The target is an acyl dehydratase from Halobacteria.

Target sequence: MSYRTFADVTVGDTIDCGTASVTREEILEFGARYDPLDIHTDPTAATETPFGDVIASGIHTFALTQPPVVEHFYANSDLVAAGHIKELRLPAPVRPGDTLAVSLDVVDKRTSVASDGRGVVTTRRTATVDGERVFEMQNDSVWSVPEE

Starting minibinder sequence: SISLKERLQRLYDEYMELLKEGNKQEADFVYQMMAVLVAQYAMAQGGSDDFSVDIDLSKYLDN

The two are predicted to dock like this:
């Protein structure tokens, strides 16, 4: 597995992070733990909504994207910390049985003027189900930068 | 039915515990979950499925 340095990160790159799938049972369990609204936890009540069934919480959709991003971008790298979330969109629901295709676009890269040996990478994380966008997040991450 | 504040507090407690254990990447992930929870709440309040935000979570937690 190749190590990724700050220098290896290139603005304009797209990283294919693979897929993540979700079951009805996982939607119910996650909802009960973190976001216990009826639309996430009660299949009977959910049939009365326009969705017709339970849907994943927005935080569950985010969480589903994280292991793919860790595996394909953050692991074995100079990553130090998370930064600000700059933009978040949840344009369509995630439903029982969905498979999310996850990708990253590298939008910006800069060194920090306030901290020696640090850089900031801005990525746009996108997840789709059958080509329809269900999640988009633009966020910063903080990386170590070896001194020359 | 758990209030937004209670949901945020549960996640914040988990975040602090992960930091104490030295699990920085996992802690950062939980912190980002808090931001997403706030954003989805704001989207629901405004009747939007789209939210452009720079979230400072300190405004949602009691000191």
């Amino acid at each position: 597995m190749s190590y990724r340095t700050f220098a290896d990160v290139t603005v304009g790159d797209t990283i294919d992070c693979g897929t993540a799938s979700v079951t009805r049972e996982e939607i119910l369990e996650f909802g009960a733990r973190y976001d216990p609204l009826d639309i996430h936890t009660d299949p009977t009540a959910a049939t009365e909504t326009p969705f017709g069934d339970v849907i994943a919480s927005g935080i569950h959709t985010f969480a589903l994207t994280q292991p793919p991003v860790v595996e394909h971008f953050y692991a074995n790298s100079d990553l130090v910390a998370a930064g600000h979330i700059k933009e978040l969109r949840l344009p369509a629901p995630v439903r029982p049985g969905d498979t999310l295709a996850v990708s990253l676009d590298v939008v910006d890269k800069r060194t920090s003027v306030a901290s020696d040996g640090r850089g900031v990478v801005t990525t746009r994380r996108t997840a789709t189900v059958d080509g329809e966008r269900v999640f988009e997040m633009q966020n910063d991450s903080v990386w170590s930068v070896p001194e020359e | 039915s758990i209030s937004l504040k209670e949901r945020l507090q549960r996640l914040y407690d988990e975040y602090m515990e992960l930091l104490k254990e030295g699990n920085k990447q996992e802690a950062d992930f939980v912190y980002q979950m808090m931001a997403v929870l706030v954003a989805q709440y704001a989207m629901a309040q405004g009747g939007s499925d789209d939210f452009s935000v720079d979230i400072d979570l300190s405004k949602y937690l009691d000191n």

All structures and binding outcomes here are computed predictions, and none has been measured.

## Asp28 and Met43

What do p.Asp28Ser and p.Met43Ala, both in helix 2, do for a starting binder that has no reliable placement on the target?

They make it less likely to bind, by the model, so the starting design remains the parent. The mutant cannot be placed either, which leaves no contacts to explain the result.

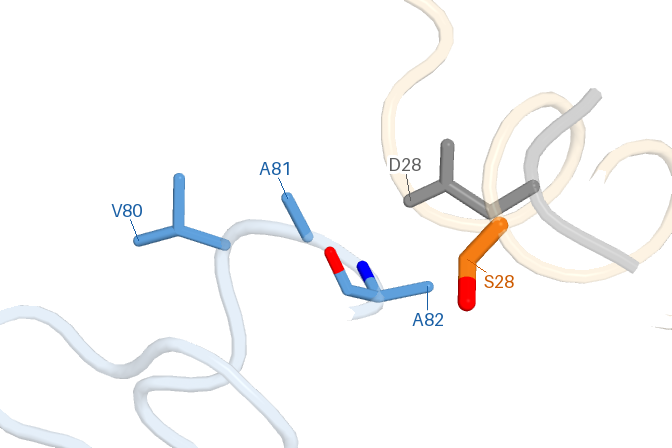
The change p.Asp28Ser with target Val80, Ala81 and Ala82; close-ups show the old side chain in gray, the new one in orange and target residues in blue. These views use one predicted model apiece and draw its polar contacts as dashes; the description keeps to bonds found in a majority of the models.

## Met33 and Val53

What about p.Met33Val in helix 2 with p.Val53Ser in a loop, where the parent's contacts are also unknown?

The model finds binding less likely, and neither change is kept. The pose stays uncertain, as does the cause.

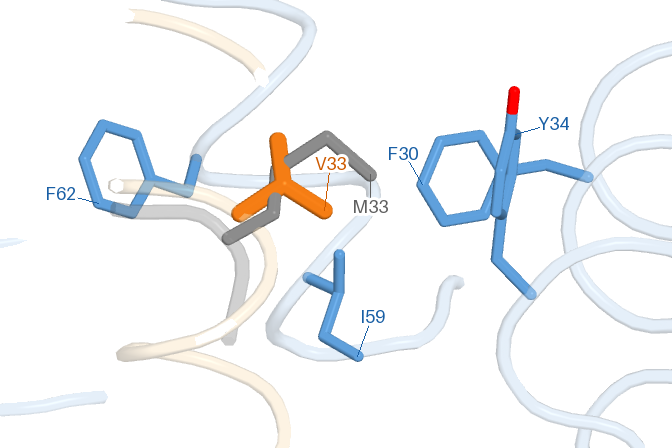
The change p.Met33Val with target Phe30, Tyr34, Ile59 and Phe62.

## Gln32 and Ala35

How does the unplaced parent respond when p.Gln32Lys and p.Ala35Thr add a positive charge and a branched side chain to helix 2?

Its predicted chance of binding falls, and the pair is dropped. No dependable pose emerges. Threonine's poor fit to helices may contribute, but neither change is tested alone.

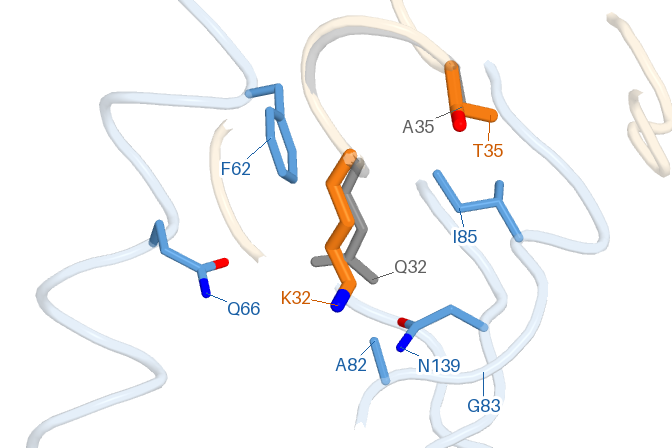
The changes p.Gln32Lys and p.Ala35Thr with target Phe62, Gln66, Gly83 and Ile85.

## Leu11

Does p.Leu11Ile, which swaps a helix 1 leucine of unknown contacts for its isomer, matter?

By the model, the mutant is about as likely to bind as the parent, which stays. Its position on the target is still unresolved.

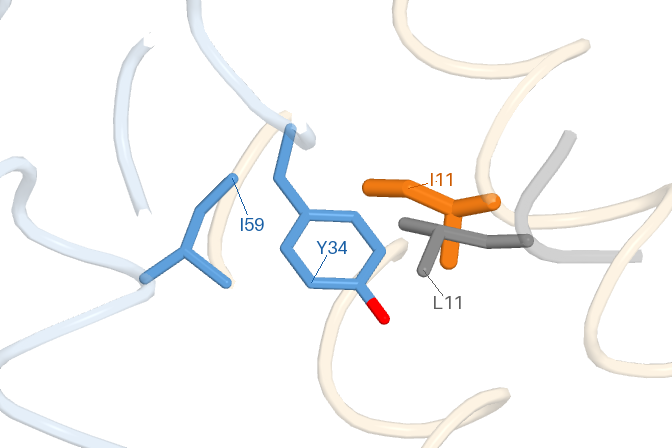
The change p.Leu11Ile with target Tyr34 and Ile59.

## Asp54

What happens when p.Asp54Asn removes a negative charge from a binder loop with no established partners?

The computed likelihood of binding hardly moves, and the change is set aside. Neutralizing this residue is not enough to settle a pose.

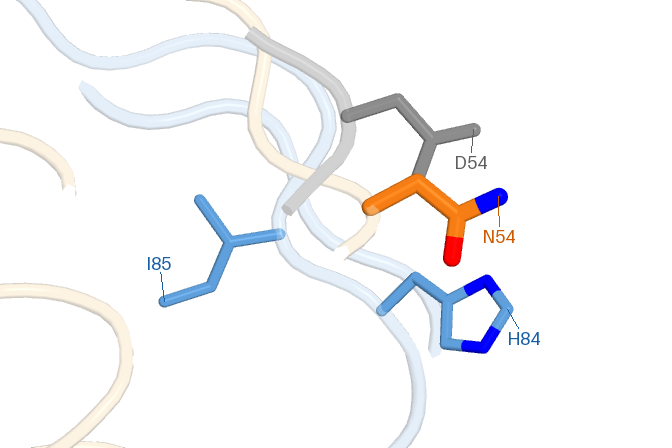
The change p.Asp54Asn with target His84 and Ile85.

## Val53

And if p.Val53Gly removes the neighboring side chain, whose contacts are equally uncertain?

This mutant is more likely to bind, by the model, and becomes the parent. It has a defined pose, with a hydrogen bond between the backbones of binder Gly53 and target Lys86. Losing valine's branch close to the main chain may let the loop lie against the target.

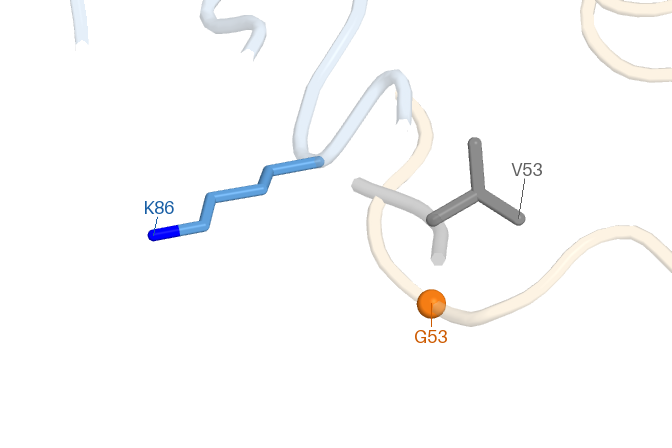
The change p.Val53Gly with target Lys86.

## Met33

Binder Met33 now rests against target Phe30, Tyr34 and Phe62. What does p.Met33Trp do among these rings?

Binding becomes far less likely in the model, so methionine stays. The mutant has no reliable pose, suggesting that a rigid indole is too bulky for a space that accepts a flexible chain.

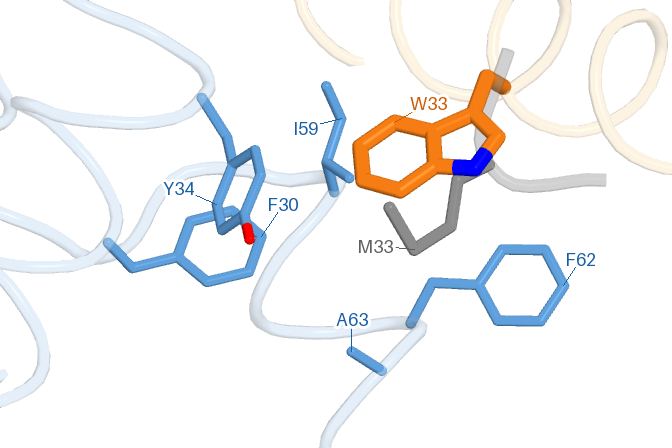
The change p.Met33Trp with target Phe30, Tyr34, Ile59 and Phe62.

## Val36 and Gln40

Binder Val36 touches target Ile59 and Phe62, while binder Gln40 hydrogen-bonds to target Asp35 and the backbone of Gly58 and Ile59. How do p.Val36Leu and p.Gln40Ser fare?

The model rates the mutant much less likely to bind, and it is discarded. Its placement becomes uncertain. Serine may be too short to reach glutamine's partners, or leucine may crowd the hydrophobic patch.

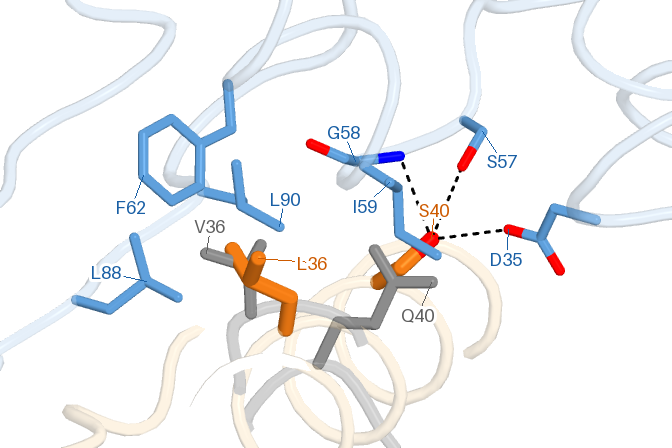
The changes p.Val36Leu and p.Gln40Ser with target Asp35, Gly58, Ile59 and Phe62.

## Phe29 and Met43

Binder Phe29 lies against target Phe62, Ala63 and Gln66, and binder Met43 against target Leu88 and Leu90. What follows from p.Phe29Leu with p.Met43Glu?

The predicted chance of binding drops sharply, and the parent stands. No clear pose survives. Putting a charge against leucines is plausibly costly, though the missing ring could also matter.

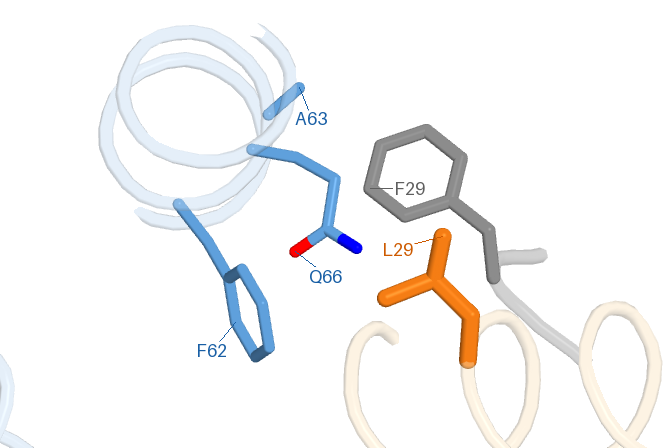
The change p.Phe29Leu with target Phe62, Ala63 and Gln66.

## Asp50

Asp50, in the binder's strand, sits against target Arg89. What comes of reversing its charge with p.Asp50Lys?

Binding is more likely, by the model, and the change is carried forward. Lys50 lies along target Glu87 and Arg89 and forms a salt bridge with Glu87. That attraction seems to outweigh having a positive charge close to the arginine.

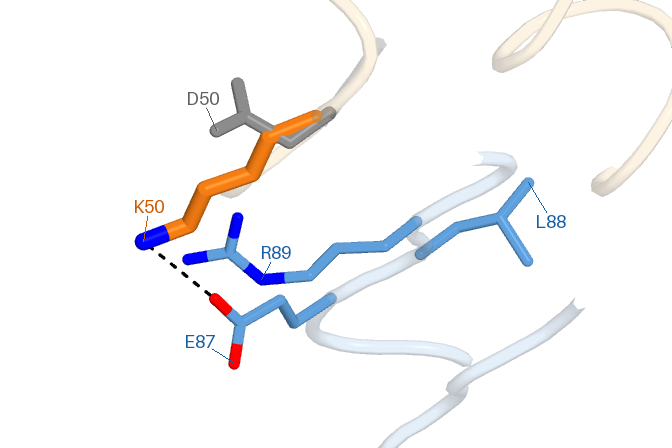
The change p.Asp50Lys with target Glu87, Leu88 and Arg89.

## Ile2 and Phe51

Binder Ile2 touches target Pro36, and the backbone of binder Phe51 hydrogen-bonds to that of target Leu88. What is the effect of p.Ile2Met with p.Phe51Gly?

The mutant is predicted to be far less likely to bind and is not kept. It can no longer be placed reliably. Glycine may loosen the strand that pairs with the target, although an effect at position 2 cannot be excluded.

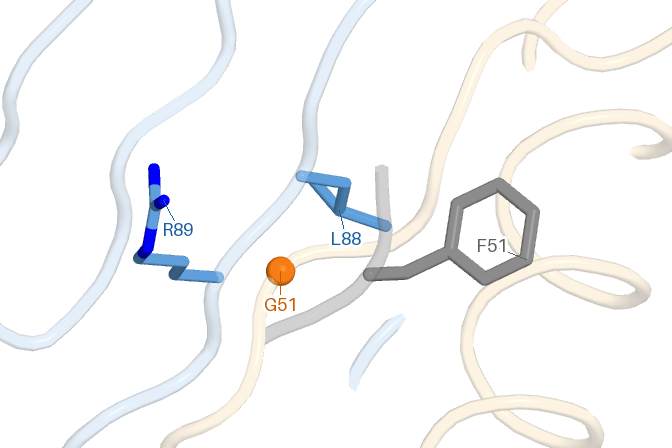
The change p.Phe51Gly with target Leu88 and Arg89.

## Arg7 and Leu37

Binder Arg7 forms a salt bridge with target Asp35 and touches Pro36, while binder Leu37 grazes target Asp35 and Ile59. Where do p.Arg7Phe and p.Leu37Thr lead?

They lead to a much lower modelled chance of binding, and both are dropped. The pose is again unresolved. Losing the salt bridge is a plausible cause, but threonine may also unsettle helix 2.

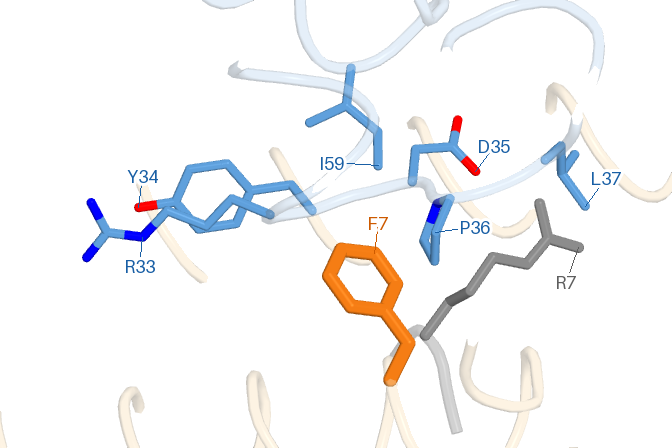
The change p.Arg7Phe with target Tyr34, Asp35, Pro36 and Leu37.

## Ala35 and Ala42

Binder Ala35 only just reaches target Ile85, and binder Ala42 has no lasting target contact. What if p.Ala35Tyr and p.Ala42Leu enlarge both?

The model finds this mutant far more likely to bind, and it becomes the parent. Tyr35 now presses against target Ile85, as does binder Gln32, while Leu42 still lacks a steady partner. Better coverage of Ile85 is the likeliest explanation, but leucine could help within the binder itself, so the credit cannot be divided.

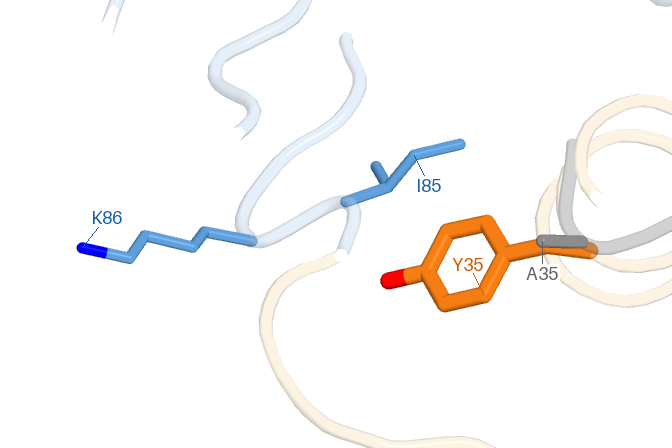
The change p.Ala35Tyr with target Ile85 and Lys86.

## Ala39

Binder Ala39 brushes target Leu88. Does removing its methyl group with p.Ala39Gly make a difference?

It leaves the binder less likely to bind, by the model, and alanine is retained. Gly39 makes the same faint contact, so the interface offers no explanation. Glycine's tendency to destabilize helices may be responsible.

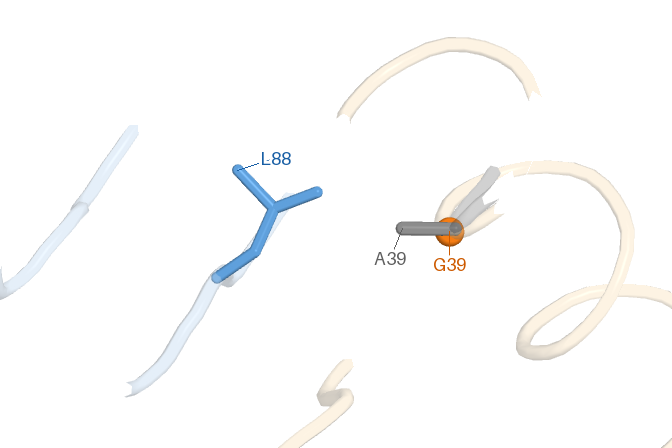
The change p.Ala39Gly with target Leu88.

## Ring size at Phe29

How does the larger ring of p.Phe29Trp suit the place where binder Phe29 meets target Phe62, Ala63 and Gln66?

The computed chance of binding declines, so the parent is unchanged. Trp29 touches the same residues and finds no new partner. Its extra bulk may simply fit this surface less well.

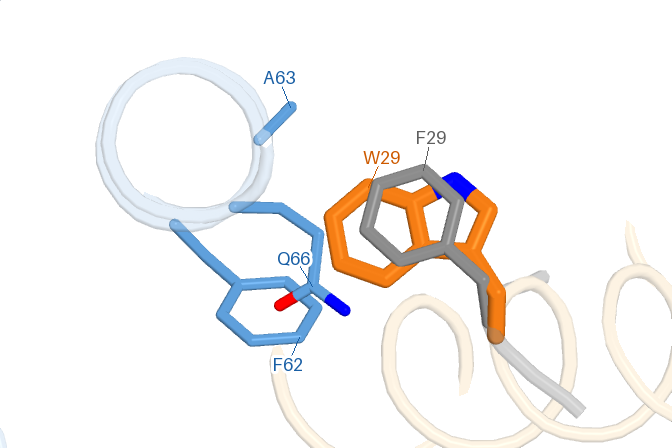
The change p.Phe29Trp with target Phe62, Ala63 and Gln66.

## Gly53

Binder Gly53 pairs with the backbone of target Lys86. What happens when p.Gly53Gln gives it a side chain?

Binding is about equally likely in the model, and glycine stays. Gln53 has no stable target contact, binder Ser52 touches target Glu87 without its former hydrogen bond, and binder Asp28 gains contact with target Ala82. These shifts may offset one another, and neither glycine nor its backbone bond appears essential in this parent.

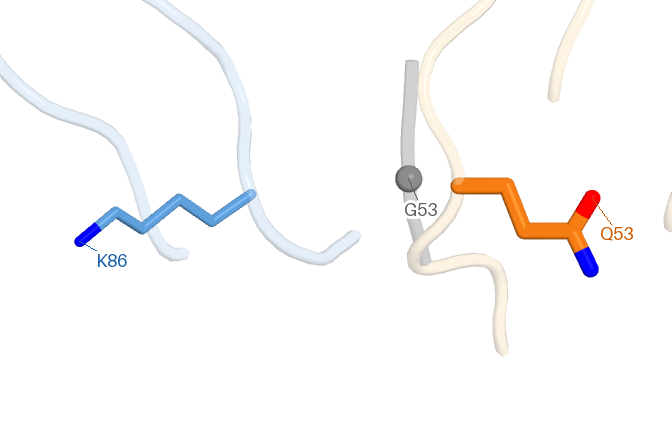
The change p.Gly53Gln with target Lys86.

## Leu11 and Ser52

Binder Leu11 leans on target Tyr34, and binder Ser52 hydrogen-bonds to target Glu87. How does the model judge p.Leu11Gln with p.Ser52Glu?

It judges the mutant less likely to bind, and neither change is adopted. Gln11 only skims target Tyr34 and Ile59, and Glu52 brings a negative charge close to Glu87. Binder Glu14 loses its hydrogen bond to target Tyr34, and binder Arg7 its packing against target Asp35 and Leu37, although binder Met33 and Leu37 gain contact with target Ile59. Charge repulsion, a loosened helix 1, or both could be the cause.

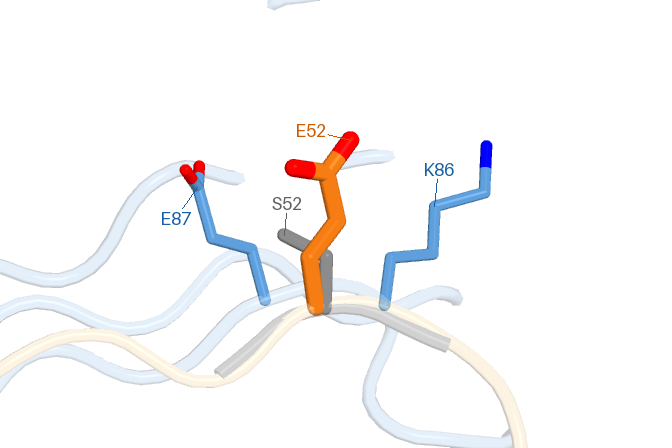
The change p.Ser52Glu with target Lys86 and Glu87.

## Leu18 and Phe51

Binder Leu18 has no consistent target partner, while binder Phe51 pairs with the backbone of target Leu88. What results from shrinking both with p.Leu18Ala and p.Phe51Val?

The predicted likelihood of binding rises, and both changes enter the parent. Val51 keeps the backbone bond, binder Asp28 gains contact with target Ala82, and binder Met33 and Leu37 settle against target Ile59. Valine favors strands and may support the pairing where glycine would not, but its effect is not separated from that of Ala18.

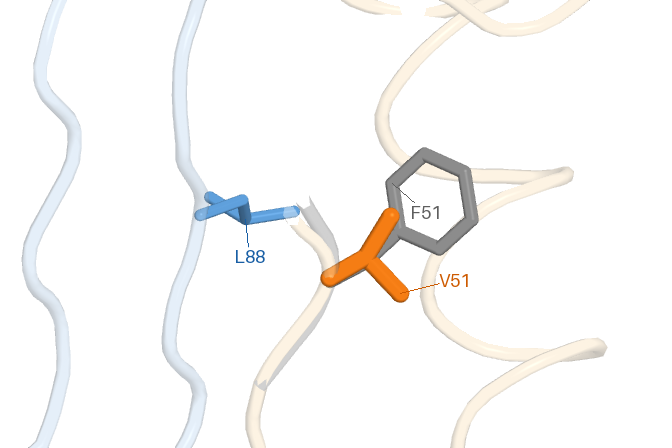
The change p.Phe51Val with target Leu88.

## Charge at Phe29

What if p.Phe29Asp puts a small acid in place of the binder ring that covers target Phe62, Ala63 and Gln66?

By the model, binding is less likely, so phenylalanine stays. Asp29 hydrogen-bonds to target Gln66 but gives up the ring's packing, and that bond probably cannot repay the lost hydrophobic contact.

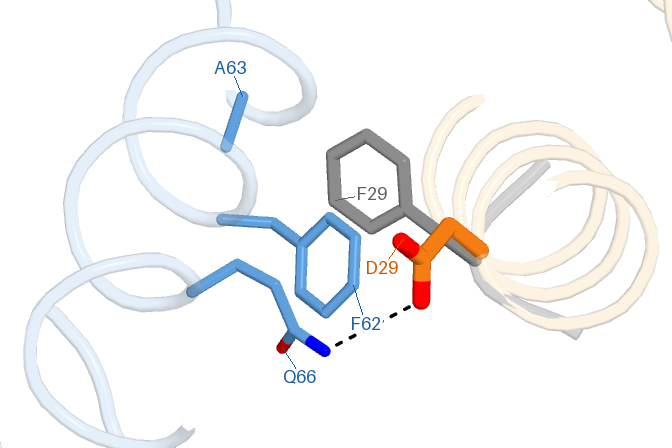
The change p.Phe29Asp with target Phe62, Ala63 and Gln66.

## What does this target want from a binder?

The best design carries p.Leu18Ala, p.Ala35Tyr, p.Ala42Leu, p.Asp50Lys, p.Phe51Val and p.Val53Gly. It has a confidently predicted interface and, by the model, is far more likely to bind than the start.

Final sequence: SISLKERLQRLYDEYMEALKEGNKQEADFVYQMMYVLVAQYLMAQGGSDKVSGDIDLSKYLDN

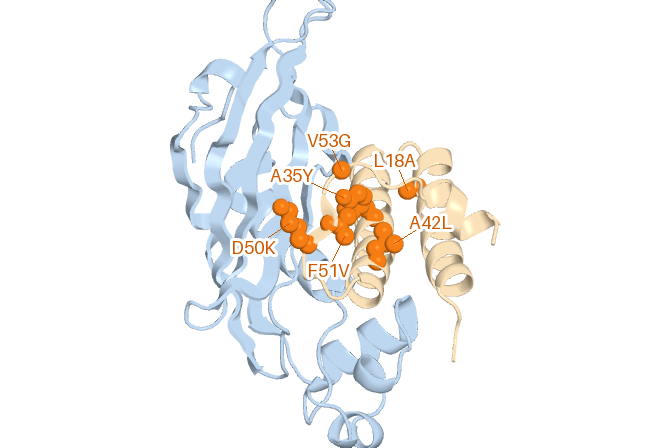
The whole final complex, with the target in pale blue, the binder in pale orange and side chains that differ from the start as orange spheres.

The predictions favor a helix that covers the target's hydrophobic surface with well-fitted side chains. Binder Phe29 meets target Phe62, binder Met33 and Val36 cover target Ile59 and Phe62, binder Gln32 and Tyr35 cover target Ile85, and binder Met43 reaches target Leu88 and Leu90.

Around this core, the favored design uses long polar side chains: binder Arg7 and Gln40 engage target Asp35, and binder Glu14 engages target Arg33 and Tyr34, with hydrophobic binder Leu11 against that tyrosine. Binder residues 49, 51 and 53 pair with the backbone of target Leu90, Leu88 and Lys86. Here the predictions favor a strand-forming residue at 51, with a positive charge at 50 and a small hydrogen-bonding residue at 52 facing target Glu87.

The model disfavors tryptophan at binder positions 29 and 33, aspartate at 29, glycine at 39 and valine at 53. Glycine at 51, glutamate at 43 or 52, and the loss of Arg7 or Gln40 also look unfavorable, though each is seen only alongside another change.